Engineer: The target is a HicB family antitoxin from an Eggerthella toxin-antitoxin system.

Target sequence: MSEAGRSNMLSYRGYSTFVRYDTASGRLYGKLEGVRAYVDYELDDRYGSVEEAFREAVDDYLAYCEDAGIVPEKPYSGKFNVRVTPTLHAAAAAKADREGTTLNNVVKEALAAYV

Starting minibinder: SDYEDYDVRVIVIARDENDELLVRERDARVRIRRNDKRELVRKIKDIVRELIRDIPGVRIERVIVRNKDGRIIGLGFRRDGIMRFLFMF

Predicted complex (target, then binder):
């Protein structure tokens, strides 16, 4: 299974992050995922939790956008287009039928297992 | 090949203990491990601190970071007494 930690993922106001550990500082940190802007946070003495640090980073980003008259970047919606071979498409559809689920769910499960 | 260089201009706009506006700036070449944006941001923040470390009572109001082409790639701003950075590389 991928080390992409589900216990280390946070979501707030439509934004997501993966919490990481910095061995040099001994602190938890991360950034907003799914946007071109680089907005980071770090758990330090200002916050009671890394979740609080993340939420503040999101709130500050959105407040900055509003003050500057900038439309905030929309994070990943969870919708995207892919192109696969007809053979792979057929195999995924057949799996969905066998398991009583949807093609979409088969793809979601495959991606979750791979990443 | 494991490293890349970024040429940046860091501009700090601050006020001293007498509430007088001042501007400090530095051109720097920042070397990081390839695609290590966290390291880049950390080194830029170090430059910001270095630019004002000799000013008593200084309070940073804004930071502007430009690349070699003059495009703004980073901003520092104050919200609720906290300095926050936003980068768009």

Analyst: Every structure and binding effect discussed here is inferred by computation rather than observed.

Engineer: The first round is Ile52Val, at a binder helix position with no stable target contact. Does it weaken binding?

Analyst: No, predicted binding looks unaffected. Val52 makes no stable contact either, which probably explains why the smaller side chain matters little. The starting design remains the incumbent.

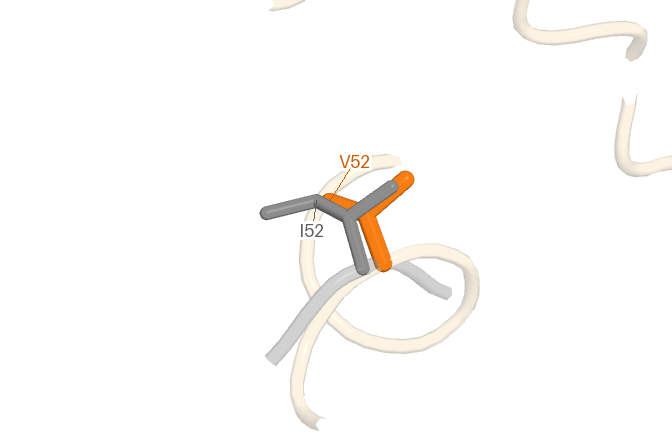
Ile52Val, with the old side chain gray and the new one orange; target residues, blue in close-ups, are too distant to appear here. The close-ups each come from a single predicted structure, whose polar contacts are dashed; the text follows the consensus of the predictions, so the two can differ.

Engineer: In the same helix, Val41 rests against the target's Tyr38. Would you expect Val41Ile to help the binder engage?

Analyst: No, it should hinder engagement. The complex can no longer be modelled reliably, so the new contacts are unknown. There may be little room for a larger side chain beside that ring.

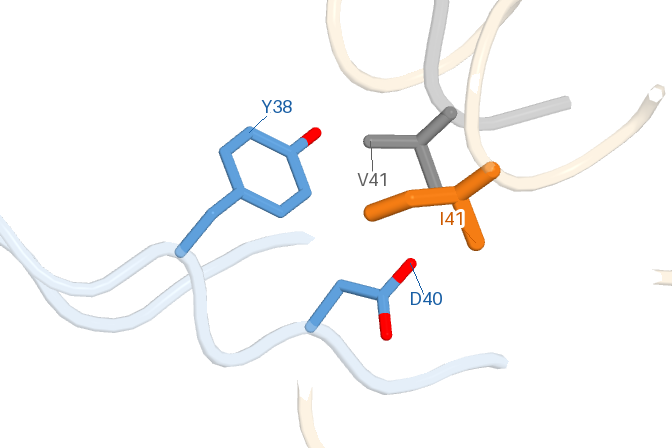
Val41Ile near target Tyr38 and Asp40.

Engineer: Binder Ile82, on a strand, lies against the target's Arg46. Should I worry that Ile82Glu might wreck binding?

Analyst: Yes, binding is predicted to worsen. Glu82 forms a salt bridge with Arg46, but binder Arg84 loses its hydrogen bond to target Tyr47. An exposed charge pair may not repay the loss of nonpolar packing. Ile82 stays.

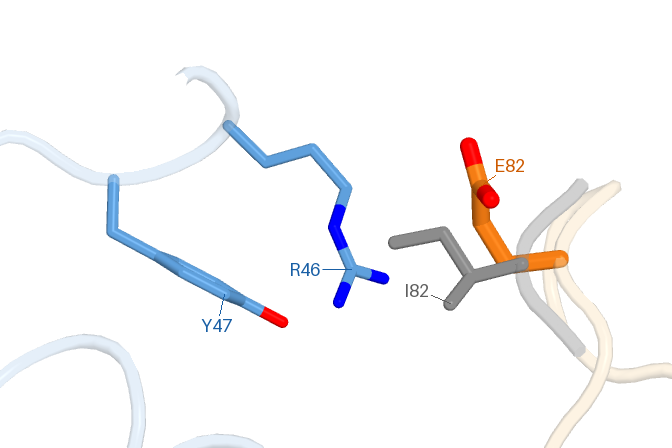
Ile82Glu with target Arg46 and Tyr47.

Engineer: The binder's helical Lys37 leans on target Tyr38. Does Lys37Arg weaken binding?

Analyst: No, the prediction is about the same. Arg37 leans on Tyr38 too, and either long side chain can presumably cover the ring. The incumbent stands.

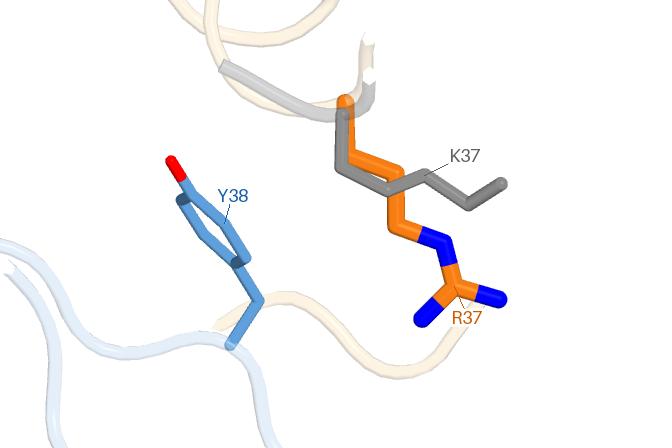
Lys37Arg beside target Tyr38.

Engineer: Binder Leu86 sits on a strand, nestled against Tyr61 and Tyr64 of a target helix. Would you expect Leu86Asp to help?

Analyst: No, it should hinder engagement severely, and no dependable binding arrangement emerges. Pushing a carboxylate against those aromatic rings probably strips it of water while also giving up leucine's hydrophobic contact.

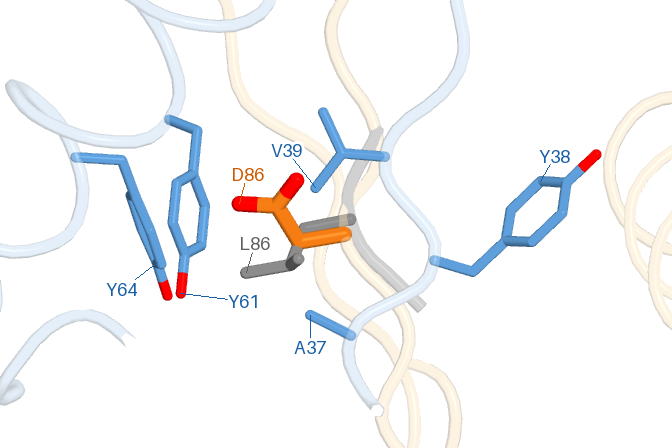
Leu86Asp among target Ala37, Tyr38, Val39, Tyr61 and Tyr64.

Engineer: This round pairs Val41Ala with Phe85Asn. Binder Val41 touches target Tyr38, while the strand residue Phe85 only grazes Tyr38 and Val39. Should I be worried?

Analyst: No, the pair seems to leave predicted binding alone, and neither is kept. Ala41 still meets Tyr38, and Asn85 brushes Tyr38, Val39 and Asp40. Binder Arg79 loses contact with target Ala63, and binder Phe89 with Tyr38. Position 41 seems to tolerate shrinking better than growing, though the paired mutations could mask each other.

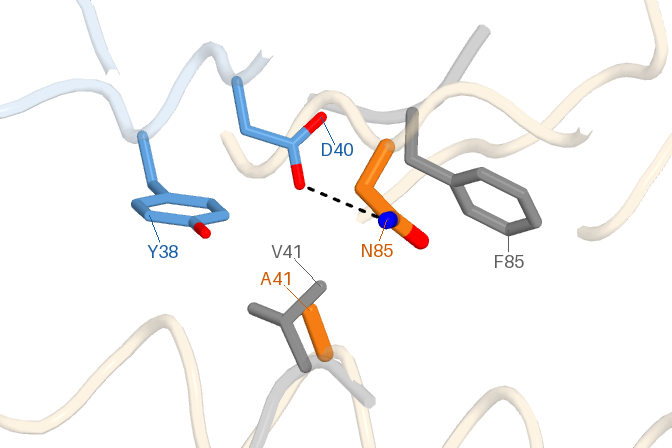
Val41Ala and Phe85Asn near target Tyr38 and Asp40.

Engineer: Leu75, on a binder strand, contacts the target's Tyr64. Does Leu75Asn weaken binding?

Analyst: No, binding looks unchanged in the prediction. Asn75 stays against Tyr64 and hydrogen-bonds to it, while binder Leu86 gains contact with target Val39. The polar interaction may offset the lost hydrophobic surface. The incumbent keeps leucine.

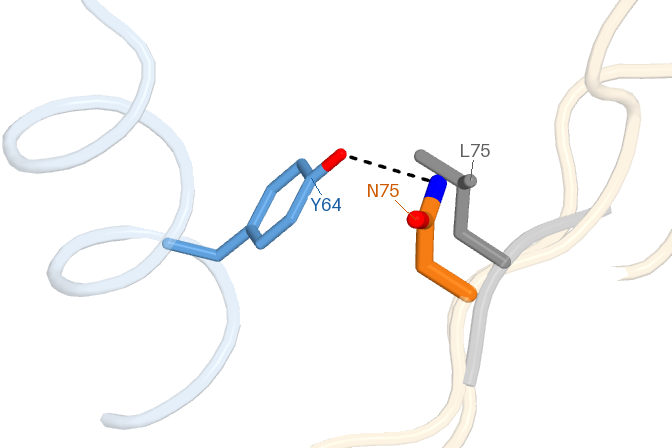
Leu75Asn beside target Tyr64.

Engineer: Back at binder Leu86, against target Tyr61 and Tyr64, would you expect Leu86Met to help?

Analyst: No, predicted engagement seems unaffected, so it isn't adopted. Met86 keeps both tyrosines and reaches target Ala37 and Val39. Binder Phe77 also picks up target Asp60, and Met88 picks up Arg36. Methionine probably satisfies the same need for a hydrophobic side chain, but the wider contact brings no evident gain.

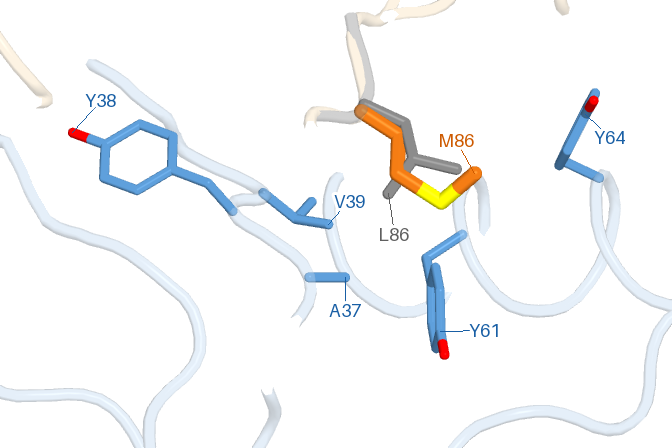
Leu86Met among target Ala37, Tyr38, Val39, Tyr61 and Tyr64.

Engineer: The binder's strand residue Arg79 lies along target Asp60 and Ala63, forming a salt bridge with Asp60. I'm worried Arg79Trp might wreck binding. Should I be?

Analyst: Yes, binding is predicted to suffer, and the binder's placement becomes uncertain. This face of the target helix is acidic, so a bulky neutral ring is probably a poor substitute for a flexible positive side chain.

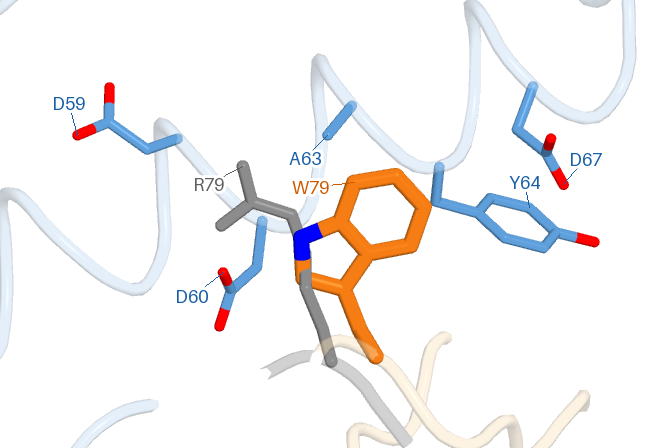
Arg79Trp with target Asp59, Asp60, Ala63, Tyr64 and Asp67.

Engineer: Phe89, at the binder's tail, rests on target Tyr38. Does Phe89Tyr weaken binding?

Analyst: Yes, it is predicted to, and there is no trustworthy model of the complex. The added hydroxyl may be awkward to accommodate, but the contacts don't establish why.

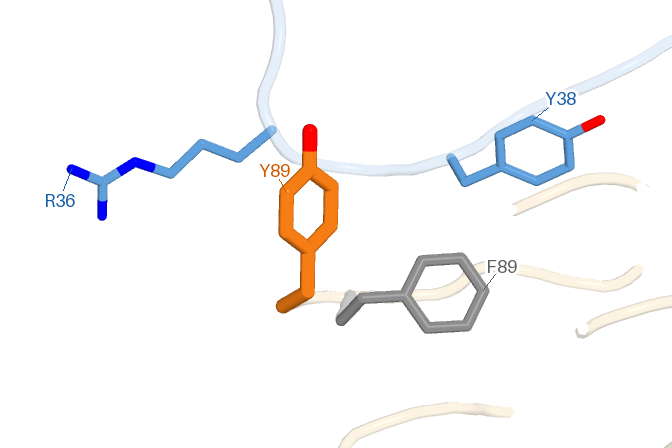
Phe89Tyr near target Arg36 and Tyr38.

Engineer: Would you expect Leu86Glu to help, replacing the binder leucine that meets target Tyr61 and Tyr64?

Analyst: No, it should greatly hinder engagement, again leaving the docking unresolved. Both acids fare badly here while methionine is tolerated, which points to charge rather than length as the problem. The starting design is still the incumbent.

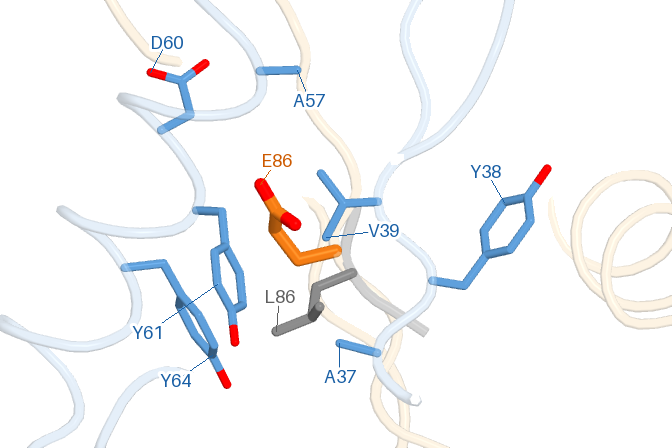
Leu86Glu with target Tyr61, Tyr64 and neighboring residues, including Asp60.

Engineer: Asp80 sits in a binder loop without a lasting target contact. Should I worry about Asp80Asn?

Analyst: No, it should enhance binding, and this becomes the incumbent. Asn80 just skims target Glu56, while binder Phe77 gains contact with Asp60 and Leu86 with Val39. Removing a negative charge near the acidic helix plausibly relieves repulsion, even without a close contact.

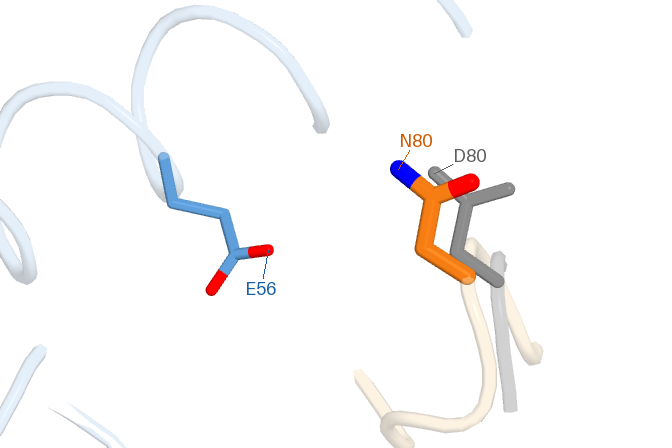
Asp80Asn near target Glu56.

Engineer: Next come Arg84Ile and Phe85Asn together. In the incumbent, strand residue Arg84 hydrogen-bonds to the target's Asp40 backbone, lies against Ala57 and Asp60, and forms salt bridges with Glu56 and Asp60. Phe85 lightly touches Tyr38 and Val39. Does the pair weaken binding?

Analyst: Yes, in the prediction it does, so both are dropped. The binder shifts, leaving Ile84 without a firm contact, while Asn85 meets Asp60 and hydrogen-bonds to it. Binder Arg79, Ile82 and Leu86 lose target Ala63, Arg46 and Val39, respectively. Losing the arginine is the likelier cause, since Phe85Asn was tolerated in another pairing, but this round can't separate them.

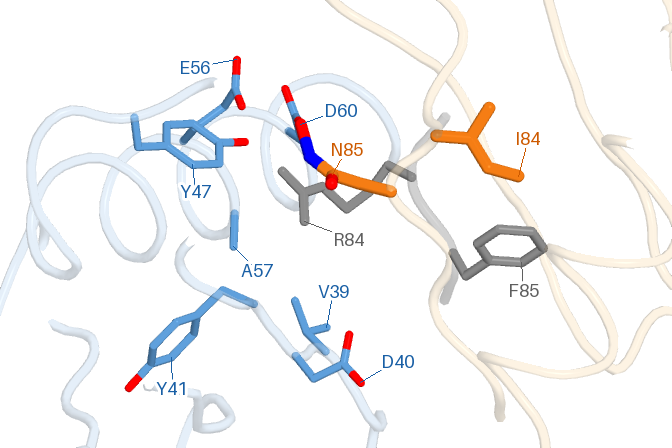
Arg84Ile and Phe85Asn with nearby target residues, including Asp40, Glu56, Ala57 and Asp60.

Engineer: Binder Lys37 touches target Tyr38, and the strand residue Met88 touches target Ala37. Would you expect Lys37Glu with Met88Trp to help?

Analyst: Yes, the pair should help, and both enter the incumbent. Glu37 still lies against Tyr38, while Trp88 keeps Ala37 and extends to Tyr64. The larger ring may cover more of that hydrophobic patch, but neither mutation appears alone, so the credit belongs to the pair.

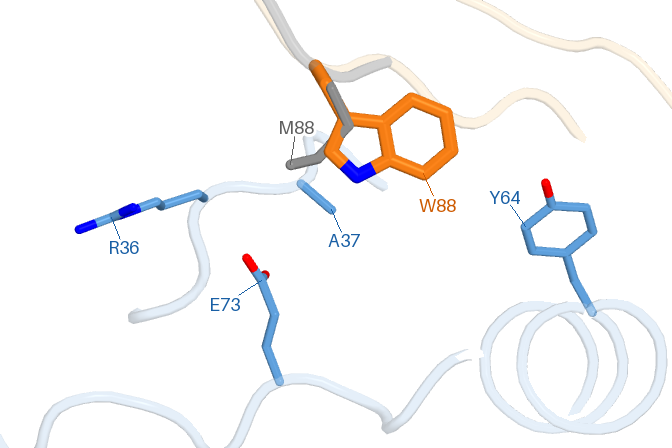
Met88Trp with target Arg36, Ala37, Tyr64 and Glu73.

Engineer: Binder Leu75 still rests against target Tyr64. Might Leu75Ile wreck binding?

Analyst: No, it is expected to strengthen binding, and it joins the incumbent. Ile75 touches the same tyrosine, so the contacts don't explain the gain. Isoleucine's branching close to the backbone suits strands and may steady this one.

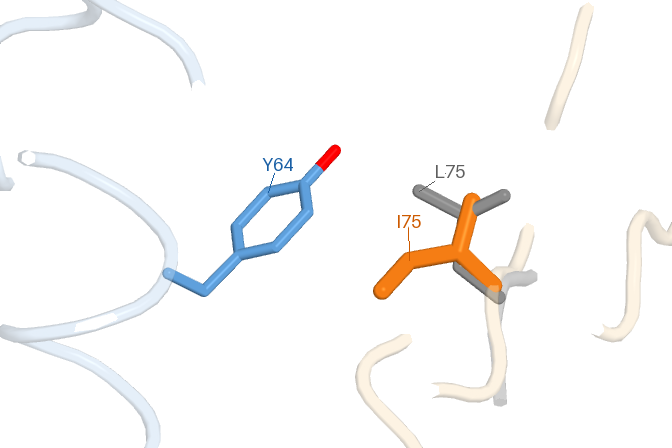
Leu75Ile beside target Tyr64.

Engineer: On that strand, Phe77 lies against target Asp60 and Tyr64. Does Phe77Arg weaken binding?

Analyst: Yes, predicted binding is weaker, so Phe77 stays. Arg77 keeps Tyr64, forms a salt bridge with Asp60 and hydrogen-bonds to its backbone. Binder Arg42 also pairs with target Asp22. However, binder Arg79 loses its bridge to Asp60, and Arg84 comes close to the like-charged target Arg46. The new arginine seems to compete for an acid that already has partners.

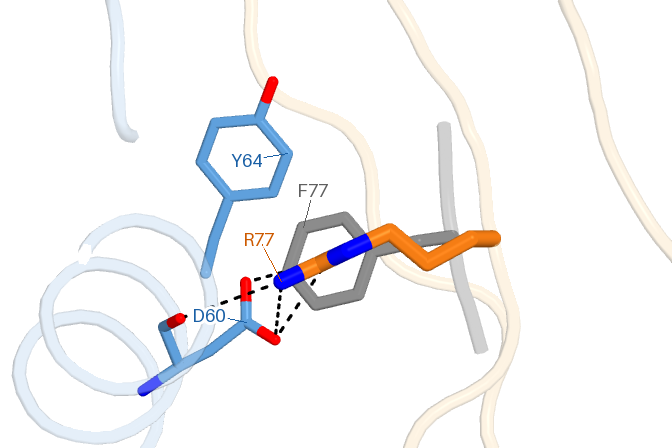
Phe77Arg with target Asp60 and Tyr64.

Engineer: Binder Arg84 now hydrogen-bonds to the target's Asp40 backbone, contacts Ala57 and forms a salt bridge with Asp60. Would you expect Arg84Ser to help?

Analyst: No, it should hinder engagement, and it isn't kept. Ser84 touches and hydrogen-bonds to Asp60, and binder Arg79 gains contact with Asp59, but the salt bridge and the links to Asp40 and Ala57 vanish. Like isoleucine, serine probably lacks the reach and charge to span the target's strand and helix.

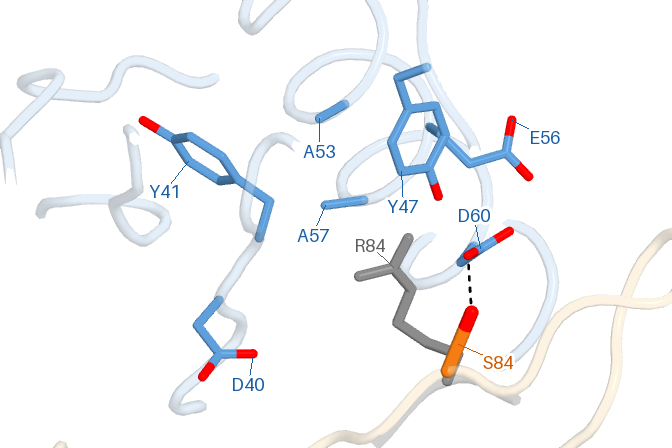
Arg84Ser with nearby target residues, including Asp40, Ala57 and Asp60.

Engineer: Consider Arg79Asn with Phe89Tyr. Binder Arg79 contacts target Ala63 and pairs with Asp60, while Phe89 rests on Tyr38. Should I be worried?

Analyst: Yes, binding is predicted to worsen sharply, and both are rejected. Asn79 still meets Asp60, with a hydrogen bond replacing the salt bridge, and Tyr89 has no persistent contact. Phe89Tyr was unfavorable alone, and losing the positive charge may add to that, though Arg79Asn is never isolated.

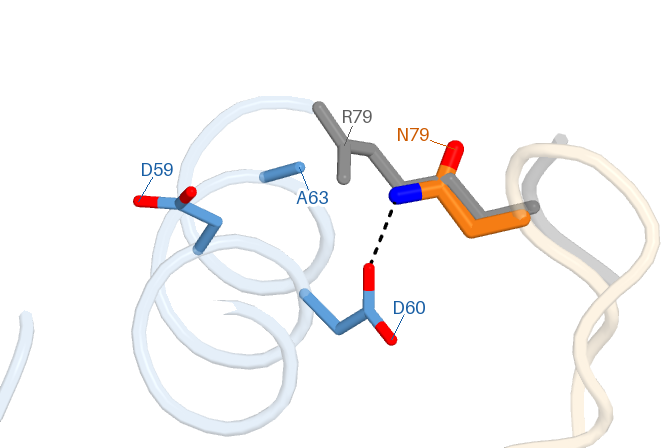
Arg79Asn with target Asp59, Asp60 and Ala63.

Engineer: Which design comes out best overall?

Analyst: The one carrying Lys37Glu, Leu75Ile, Asp80Asn and Met88Trp. It is predicted to bind far better than the start, with a confidently modelled interface.

Final sequence: SDYEDYDVRVIVIARDENDELLVRERDARVRIRRNDERELVRKIKDIVRELIRDIPGVRIERVIVRNKDGRIIGIGFRRNGIMRFLFWF

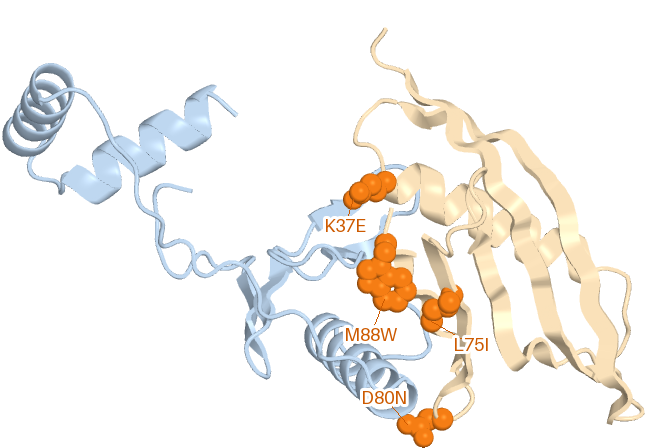
The whole final complex, with the target pale blue, the binder pale orange and side chains that differ from the start as orange spheres.

Engineer: What does this target want from a binder?

Analyst: The predictions favor hydrophobic cover for the target's Tyr61 and Tyr64. That means leucine or methionine at binder position 86, with Ile75 and Phe77 beside Tyr64. Trp88 reaches it too, though its support comes only in combination with Glu37.

For the target's acidic helix, they favor long positive side chains at binder positions 79 and 84, both pairing with Asp60, and neutral asparagine over aspartate at 80.

Target Tyr38 is held by a backbone hydrogen bond from binder Phe87 and surrounded by that ring, Phe89, Glu37 and a small residue at 41. Binder Arg38 and Lys45 form salt bridges with target Asp22 and Asp40, but neither is varied, so their worth is untested.

The predictions argue most strongly against acids at binder position 86. They also disfavor extra bulk at 41, tyrosine at 89, giving up Arg79 or Arg84, and trading the nonpolar side chains at 77 or 82 for new salt bridges.